The binder covered a surface of small ribosomal subunit protein uS8 formed mainly by strands and their connecting loops, where aliphatic side chains and tyrosines lay among lysines and arginines. All structures and binding effects described here were computed, and none was measured.

Target sequence: MANHDPISDMLTRIRNASEKRHETTRIPASRMSRSIAKVLQKEGFIAQISEEGEGFKTQLVLELKYSGKHRHPTIRSMQRVSKPGLRIYKNTRGLPKILGGLGVAIISTSKGVMSDRDARKQGVGGEVLCYVY

Starting minibinder, 85 residues: MEMYEMTAQVIVFFPDPKDKGDTKQITFTLSGIVPEEQATYSEKKEAYKAMKAKAEARGKEYLEKNGYDADKAPVVMMPEFTKLN

Computed backbone of the complex, before any changes:
Amino acid sequence: MANHDPISDMLTRIRNASEKRHETTRIPASRMSRSIAKVLQKEGFIAQISEEGEGFKTQLVLELKYSGKHRHPTIRSMQRVSKPGLRIYKNTRGLPKILGGLGVAIISTSKGVMSDRDARKQGVGGEVLCYVY
Amino acid sequence: MEMYEMTAQVIVFFPDPKDKGDTKQITFTLSGIVPEEQATYSEKKEAYKAMKAKAEARGKEYLEKNGYDADKAPVVMMPEFTKLN
Repeated sequence: MANHDPISDMLTRIRNASEKRHETTRIPASRMSRSIAKVLQKEGFIAQISEEGEGFKTQLVLELKYSGKHRHPTIRSMQRVSKPGLRIYKNTRGLPKILGGLGVAIISTSKGVMSDRDARKQGVGGEVLCYVY
Repeated sequence: MEMYEMTAQVIVFFPDPKDKGDTKQITFTLSGIVPEEQATYSEKKEAYKAMKAKAEARGKEYLEKNGYDADKAPVVMMPEFTKLN
């Protein structure tokens, strides 16, 4: 059976758009893509989330951020951690700070998709979806 | 031409056979000197690809040497760049 990974596809689209300095990128809307996008916005990696289209053809429109004279992307890197062939889980004790707080792990928990910081505050662990910094 | 030190933290995740609700990890660093045009976060640059390959090889070696399954083990590499004088 084919292993489909919409999360990897989302991360690739965002990374490619950031490298090309696009102002926005479009991601197929889903419960998971909305959740990941909300964490990215809350943590300051993207500016705004909007939606275009109707019903099952709805697209998330993510407004990307750039800083400095040379317009460096705010998102430096996005890396998929859990894969369909190997899921990575961390309990509360195993959620260390990423690079001394420079980056964020996005965690799928029983209480929703959230950053590693929020998961630690709520005392939950979960599946480590990706790293962003 | 300006030169940079490319330093990357690497994390390798692998299953914890004693705790199905958690995984184990190892971390290590890699470094190298790269020219300014290679000092970017683009995964398409040759310096990035070379360091990622070293990270994957070192992680695989560690896992195999210590009896862990290295197949599909995720490797996260987070480079930073420091300008040299």

At the outset, the binder's first and third strands lay against target residues including Ile88, Leu99, Tyr131 and Tyr133. One binder loop ran beside the target's Tyr89 to Asn91, and another reached its Arg76. Each mutant was made from, and compared with, the best binder so far, termed the incumbent.

## Mutant 1: Glu80Leu

Glu80, in the binder's third strand, had formed a salt bridge with target Arg76. Replacing it with leucine had a positive predicted effect, and the mutant became the incumbent. Leu80 rested against target Leu99 and Tyr133, suggesting that nonpolar burial here was worth more than the charge pair.

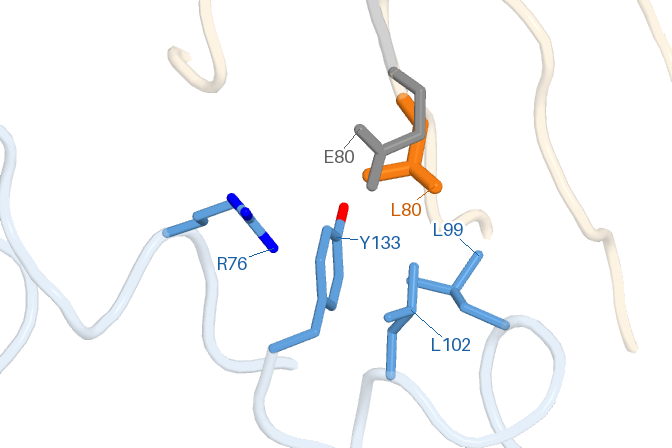
Glu80Leu near target Arg76, Leu99 and Tyr133, with the old side chain gray, the new one orange and target residues blue. Only one of the repeated predictions is pictured each time, with dashes for its possible hydrogen bonds; the text goes by what most predictions agree on, which may be fewer bonds.

## Mutant 2: Pro15Ile and Pro74Asn

The binder's loop residue Pro15 had no stable contact, while Pro74, in the third strand, touched target Leu86 and Ile88. The predicted effect was positive, and both mutations were kept. Ile15 now met target Leu86, and Asn74 hydrogen-bonded to the backbone of target Val81 and lay against Lys83. The pair may have added a polar anchor while keeping Leu86 covered, but neither mutation could be credited alone.

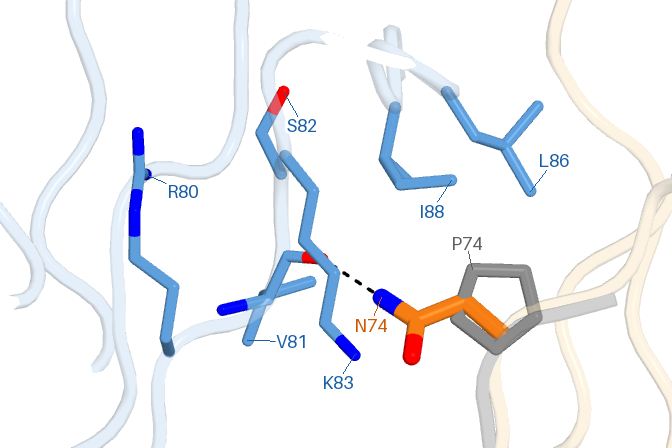
Pro74Asn near target Val81, Lys83, Leu86 and Ile88.

## Mutant 3: Tyr41Trp and Leu80Ser

Tyr41, in a binder loop, had rested on target Arg76 and Tyr133, and binder Leu80 on Leu99 and Tyr133. Together the mutations had a strongly negative predicted effect. Trp41 retained only Arg76, and Ser80 made no lasting contact, so lost packing around Tyr133 was a plausible cause.

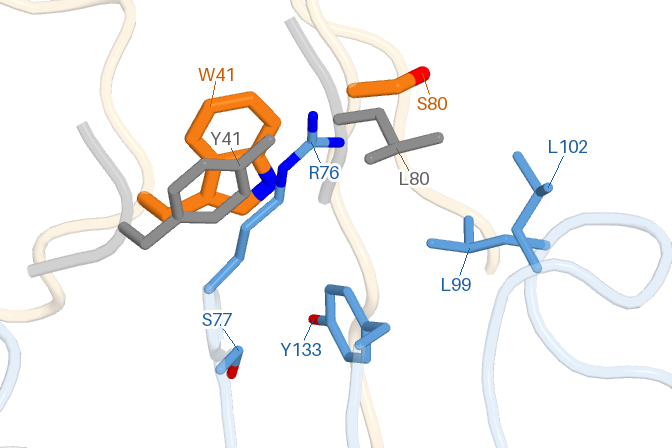
Tyr41Trp and Leu80Ser near target Arg76, Leu99 and Tyr133.

## Mutant 4: Gln9Phe and Met78Tyr

On the binder's first strand, Gln9 had hydrogen-bonded to the target backbone at Lys97 and Leu99; on its third, Met78 touched target Leu99, Tyr131 and Tyr133. The prediction was strongly negative. Phe9 touched Leu99 without those bonds, and Tyr78 exchanged Leu99 for target Ile98. Either the missing bonds or the added bulk could have been responsible.

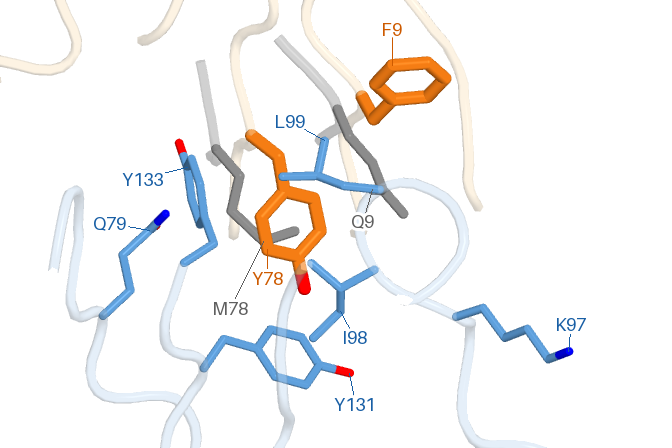
Met78Tyr and Gln9Phe near target Lys97, Ile98, Leu99 and Tyr131.

## Mutant 5: Tyr41Trp and Val76Leu

Binder Tyr41 had contacted target Arg76 and Tyr133, while Val76, in the third strand, sat against target Gln79, Val81 and Tyr131. A large negative effect was predicted. Trp41 kept both partners, but Leu76 kept only Tyr131, and the backbone of binder Pro79 lost its hydrogen bond to Tyr133. Either larger side chain may have displaced the strand.

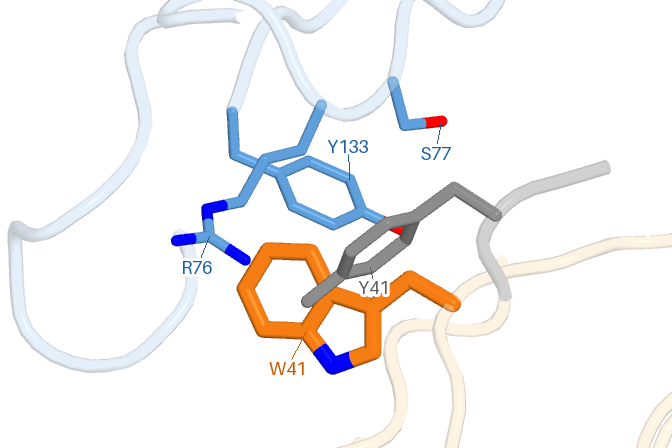
Tyr41Trp near target Arg76, Ser77 and Tyr133.

## Mutant 6: Tyr48Asn, Asn74Asp and Met77Thr

The binder's helical Tyr48 and third-strand Met77 had only grazed target Gln79, whereas its Asn74 bonded to the target's Val81 backbone and touched Lys83. The combined predicted effect was strongly negative. Asn48 had no stable contact, Thr77 made only marginal ones, and Asp74 traded the backbone bond for a salt bridge with Lys83. Aspartate lacks asparagine's side-chain hydrogen-bond donor, which may have mattered, although that mutation was not isolated.

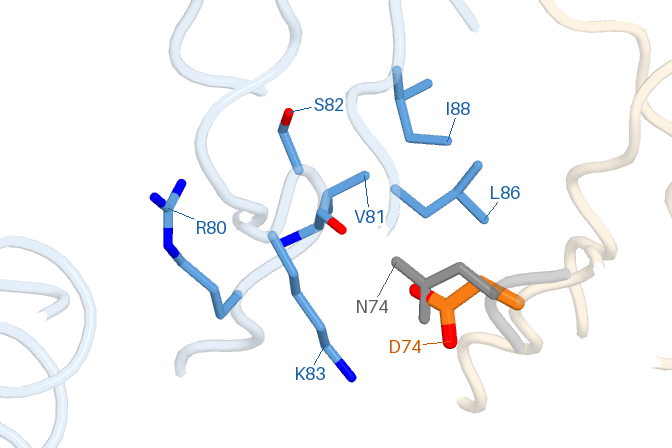
Asn74Asp near target Val81 and Lys83.

## Mutant 7: Val76Phe

Binder Val76, lying against target Gln79, Val81 and Tyr131, was next changed alone. Phenylalanine gave a strongly negative prediction. The ring retained Val81 and Tyr131, but binder Glu43, Asn74 and Pro79 lost hydrogen bonds while Met77 gained one. As with leucine, the site appeared too tight for a larger residue.

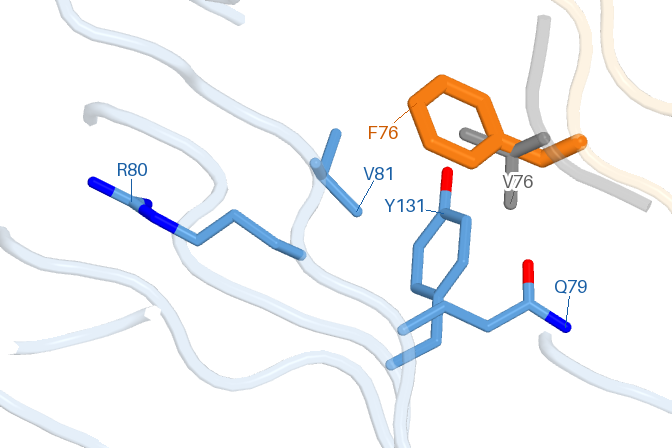
Val76Phe near target Gln79, Val81 and Tyr131.

## Mutant 8: Tyr41Trp

This mutant isolated the replacement of binder Tyr41, the partner of target Arg76 and Tyr133. Its predicted effect was strongly negative. Tryptophan reached the same residues, yet hydrogen bonds from binder Glu43 to target Gln79 and from binder Pro79 to Tyr133 disappeared. The larger ring probably disturbed the surrounding fit.

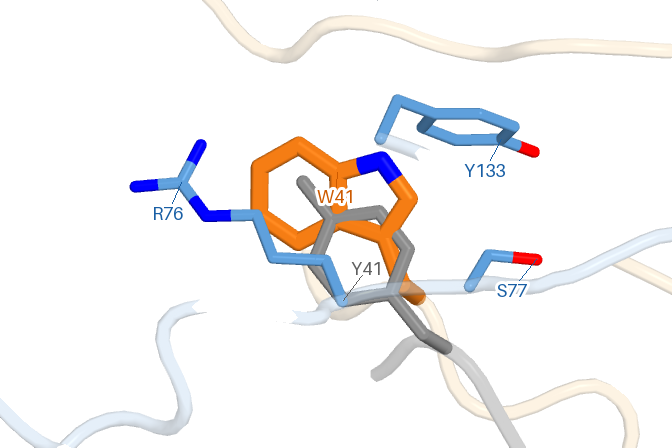
Tyr41Trp beside target Arg76, Ser77 and Tyr133.

## Mutant 9: Thr23Ser

Thr23, in a binder loop, had touched target Ile88 and hydrogen-bonded with Tyr89 and Lys90. The predicted effect was neutral, and the incumbent stood. Serine preserved these interactions, implying that threonine's methyl group contributed little.

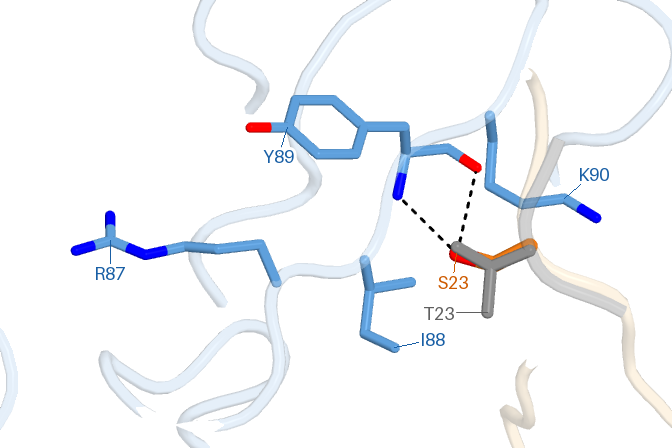
Thr23Ser near target Ile88, Tyr89 and Lys90.

## Mutant 10: Tyr41Ala

Here binder Tyr41 lost the ring that lay on target Arg76 and Tyr133. The result was a large negative predicted effect. Alanine only brushed those residues and target Ser77. Taken with the tryptophan result, this suggested a site that needed filling but tolerated little extra bulk.

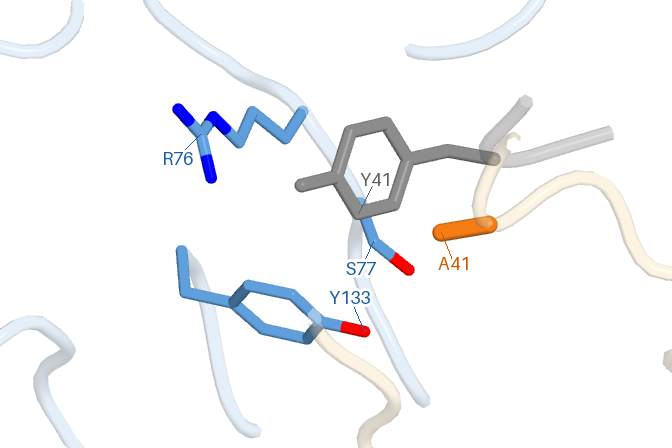
Tyr41Ala near target Arg76, Ser77 and Tyr133.

## Mutant 11: Gln25His, Ser42Asn and Pro79Leu

In the binder, second-strand Gln25 had hydrogen-bonded to target Lys90, loop residue Ser42 grazed target Glu19, and the Pro79 backbone bonded to target Tyr133. Predicted binding was essentially unchanged, and none of the mutations was kept. Those contacts survived, and His25 added packing against target Lys90 and Pro96, perhaps offset by binder Leu80 leaving Tyr133.

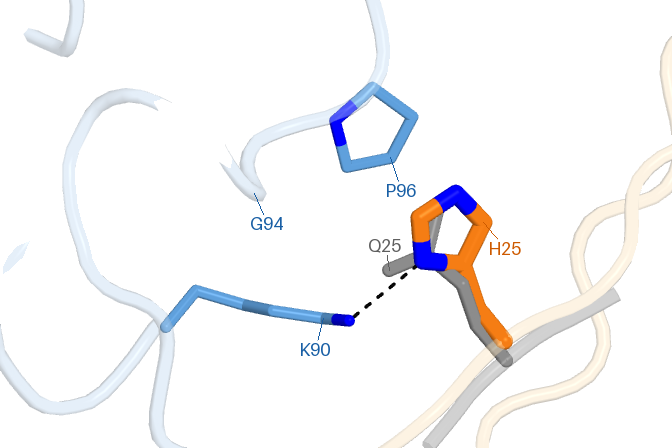
Gln25His near target Lys90, Gly94 and Pro96.

## Mutant 12: Thr23Ser, Thr27Glu and Met78Leu

Binder Thr23 had engaged target Ile88 to Lys90, second-strand Thr27 had no stable partner, and Met78 lay on target Leu99, Tyr131 and Tyr133. The prediction was positive, making this mutant the incumbent. Ser23 behaved like threonine, Glu27 just reached target Pro96, and Leu78 added target Gln79 and Ile98 to methionine's contacts. Broader packing by the branched leucine was a plausible explanation, although a contribution from the other mutations could not be excluded.

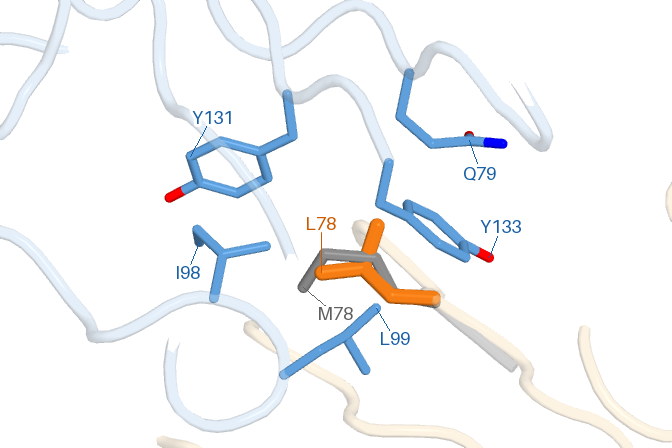
Met78Leu near target Gln79, Ile98, Leu99, Tyr131 and Tyr133.

## Mutant 13: Phe13Asn

Phe13, in the binder's first strand, had contacted target Val81, Ile88, Lys90 and Tyr131. Asparagine had a positive predicted effect and was carried forward. It still touched Ile88 and now hydrogen-bonded to Lys90 and Tyr131. A small amide apparently suited the polar groups of these residues better than a phenyl ring did.

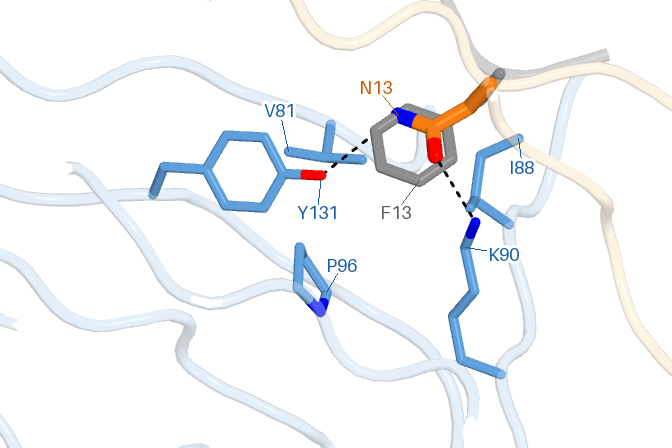
Phe13Asn near target Val81, Ile88, Lys90 and Tyr131.

## Mutant 14: Gln25His, Leu78Phe and Leu80Gln

Binder Gln25 had bonded to target Lys90, while Leu78 and Leu80 together covered target Gln79, Ile98, Leu99, Leu102, Tyr131 and Tyr133. The predicted effect was negative. His25 kept the bond, but Phe78 lost Gln79, and Gln80 touched only Leu99. Poorer coverage of this largely nonpolar patch was a likely cause, though no single mutation could be blamed.

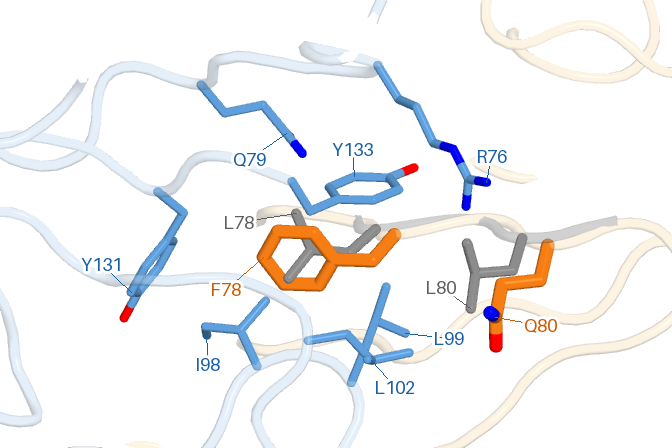
Leu78Phe and Leu80Gln near target Gln79, Leu99, Leu102 and Tyr133.

## Mutant 15: Lys72Asn

Lys72, in a binder loop, had made only glancing contact with target Leu86. Asparagine was predicted to be neutral and was not adopted. Its contact was equally faint, consistent with a peripheral position.

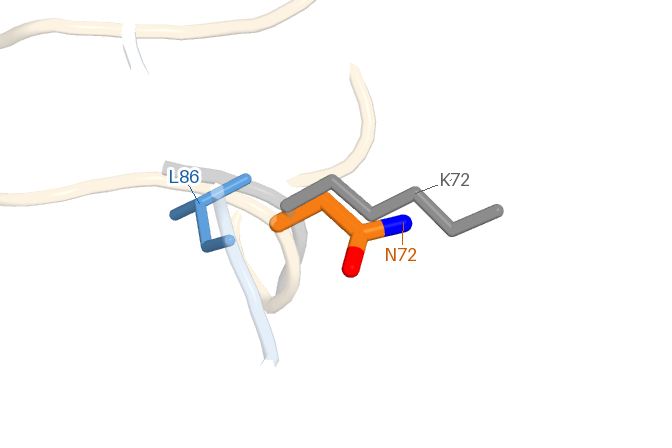
Lys72Asn near target Leu86.

## Mutant 16: Leu78Pro

Binder Leu78 had nestled among target Gln79, Ile98, Leu99, Tyr131 and Tyr133. With proline, the predicted effect was strongly negative. Only Leu99 and Tyr133 remained in contact, and binder Asn13 and Pro79 lost their hydrogen bonds to the two tyrosines. Proline probably both underfilled the site and distorted the strand.

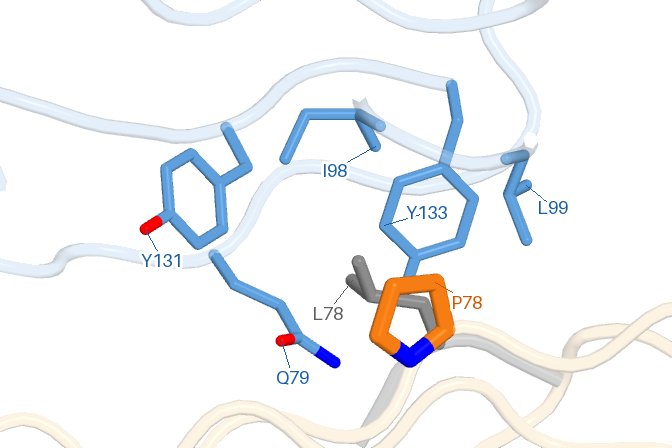
Leu78Pro near target Ile98, Leu99, Tyr131 and Tyr133.

## Mutant 17: Lys72Leu

Binder Lys72, at the fringe of target Leu86, was changed to leucine. The prediction showed no appreciable change, and the incumbent remained. Leucine also merely skimmed Leu86, apparently too lightly for its hydrophobicity to help.

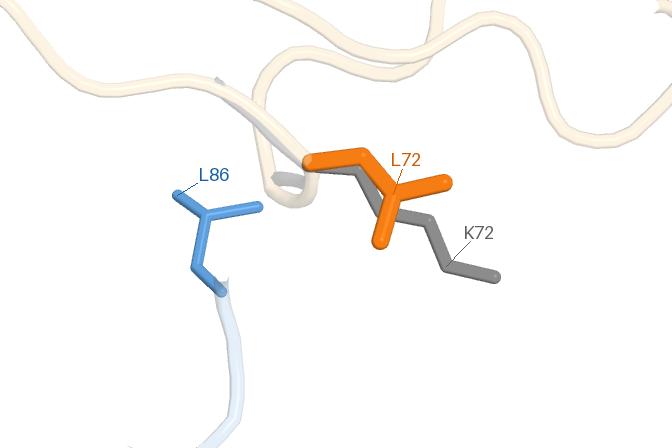
Lys72Leu near target Leu86.

## The resulting design

The best design was mutant 13, which carried Phe13Asn, Pro15Ile, Thr23Ser, Thr27Glu, Pro74Asn, Met78Leu and Glu80Leu. Relative to the start, the predicted effect was strongly positive, and the interface was modelled with confidence.

Final sequence: MEMYEMTAQVIVNFIDPKDKGDSKQIEFTLSGIVPEEQATYSEKKEAYKAMKAKAEARGKEYLEKNGYDADKANVVMLPLFTKLN

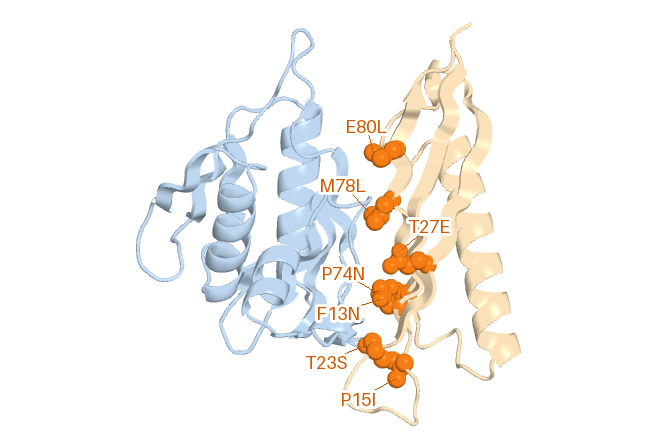
The final complex, with the target pale blue, the binder pale orange and side chains that differ from the start as orange spheres.

The predictions favored a binder whose third strand presented moderately sized aliphatic side chains to the patch around target Leu99, Tyr131 and Tyr133: valine at position 76 and leucine at 78 and 80. Nearby, tyrosine at binder position 41 suited target Arg76 and Tyr133 far better than tryptophan or alanine. Around this core, neutral amides were favored, with binder Asn13 bonding to target Lys90 and Tyr131, and binder Gln9 and Asn74 to the target backbone. Binder Ile15 covered target Leu86, and serine or threonine at 23 served equally beside target Tyr89. The preferences at 9, 15 and 74, and for leucine over methionine at 78, rested on combined mutations, while the substitutions at 72 mattered little.

The predictions disfavored extra bulk at binder positions 41 and 76, removal of the ring at 41, and proline at 78. Less certainly, because they appeared only in combinations, they also disfavored aromatic residues at 9 and 78, aspartate at 74, and serine or glutamine at 80.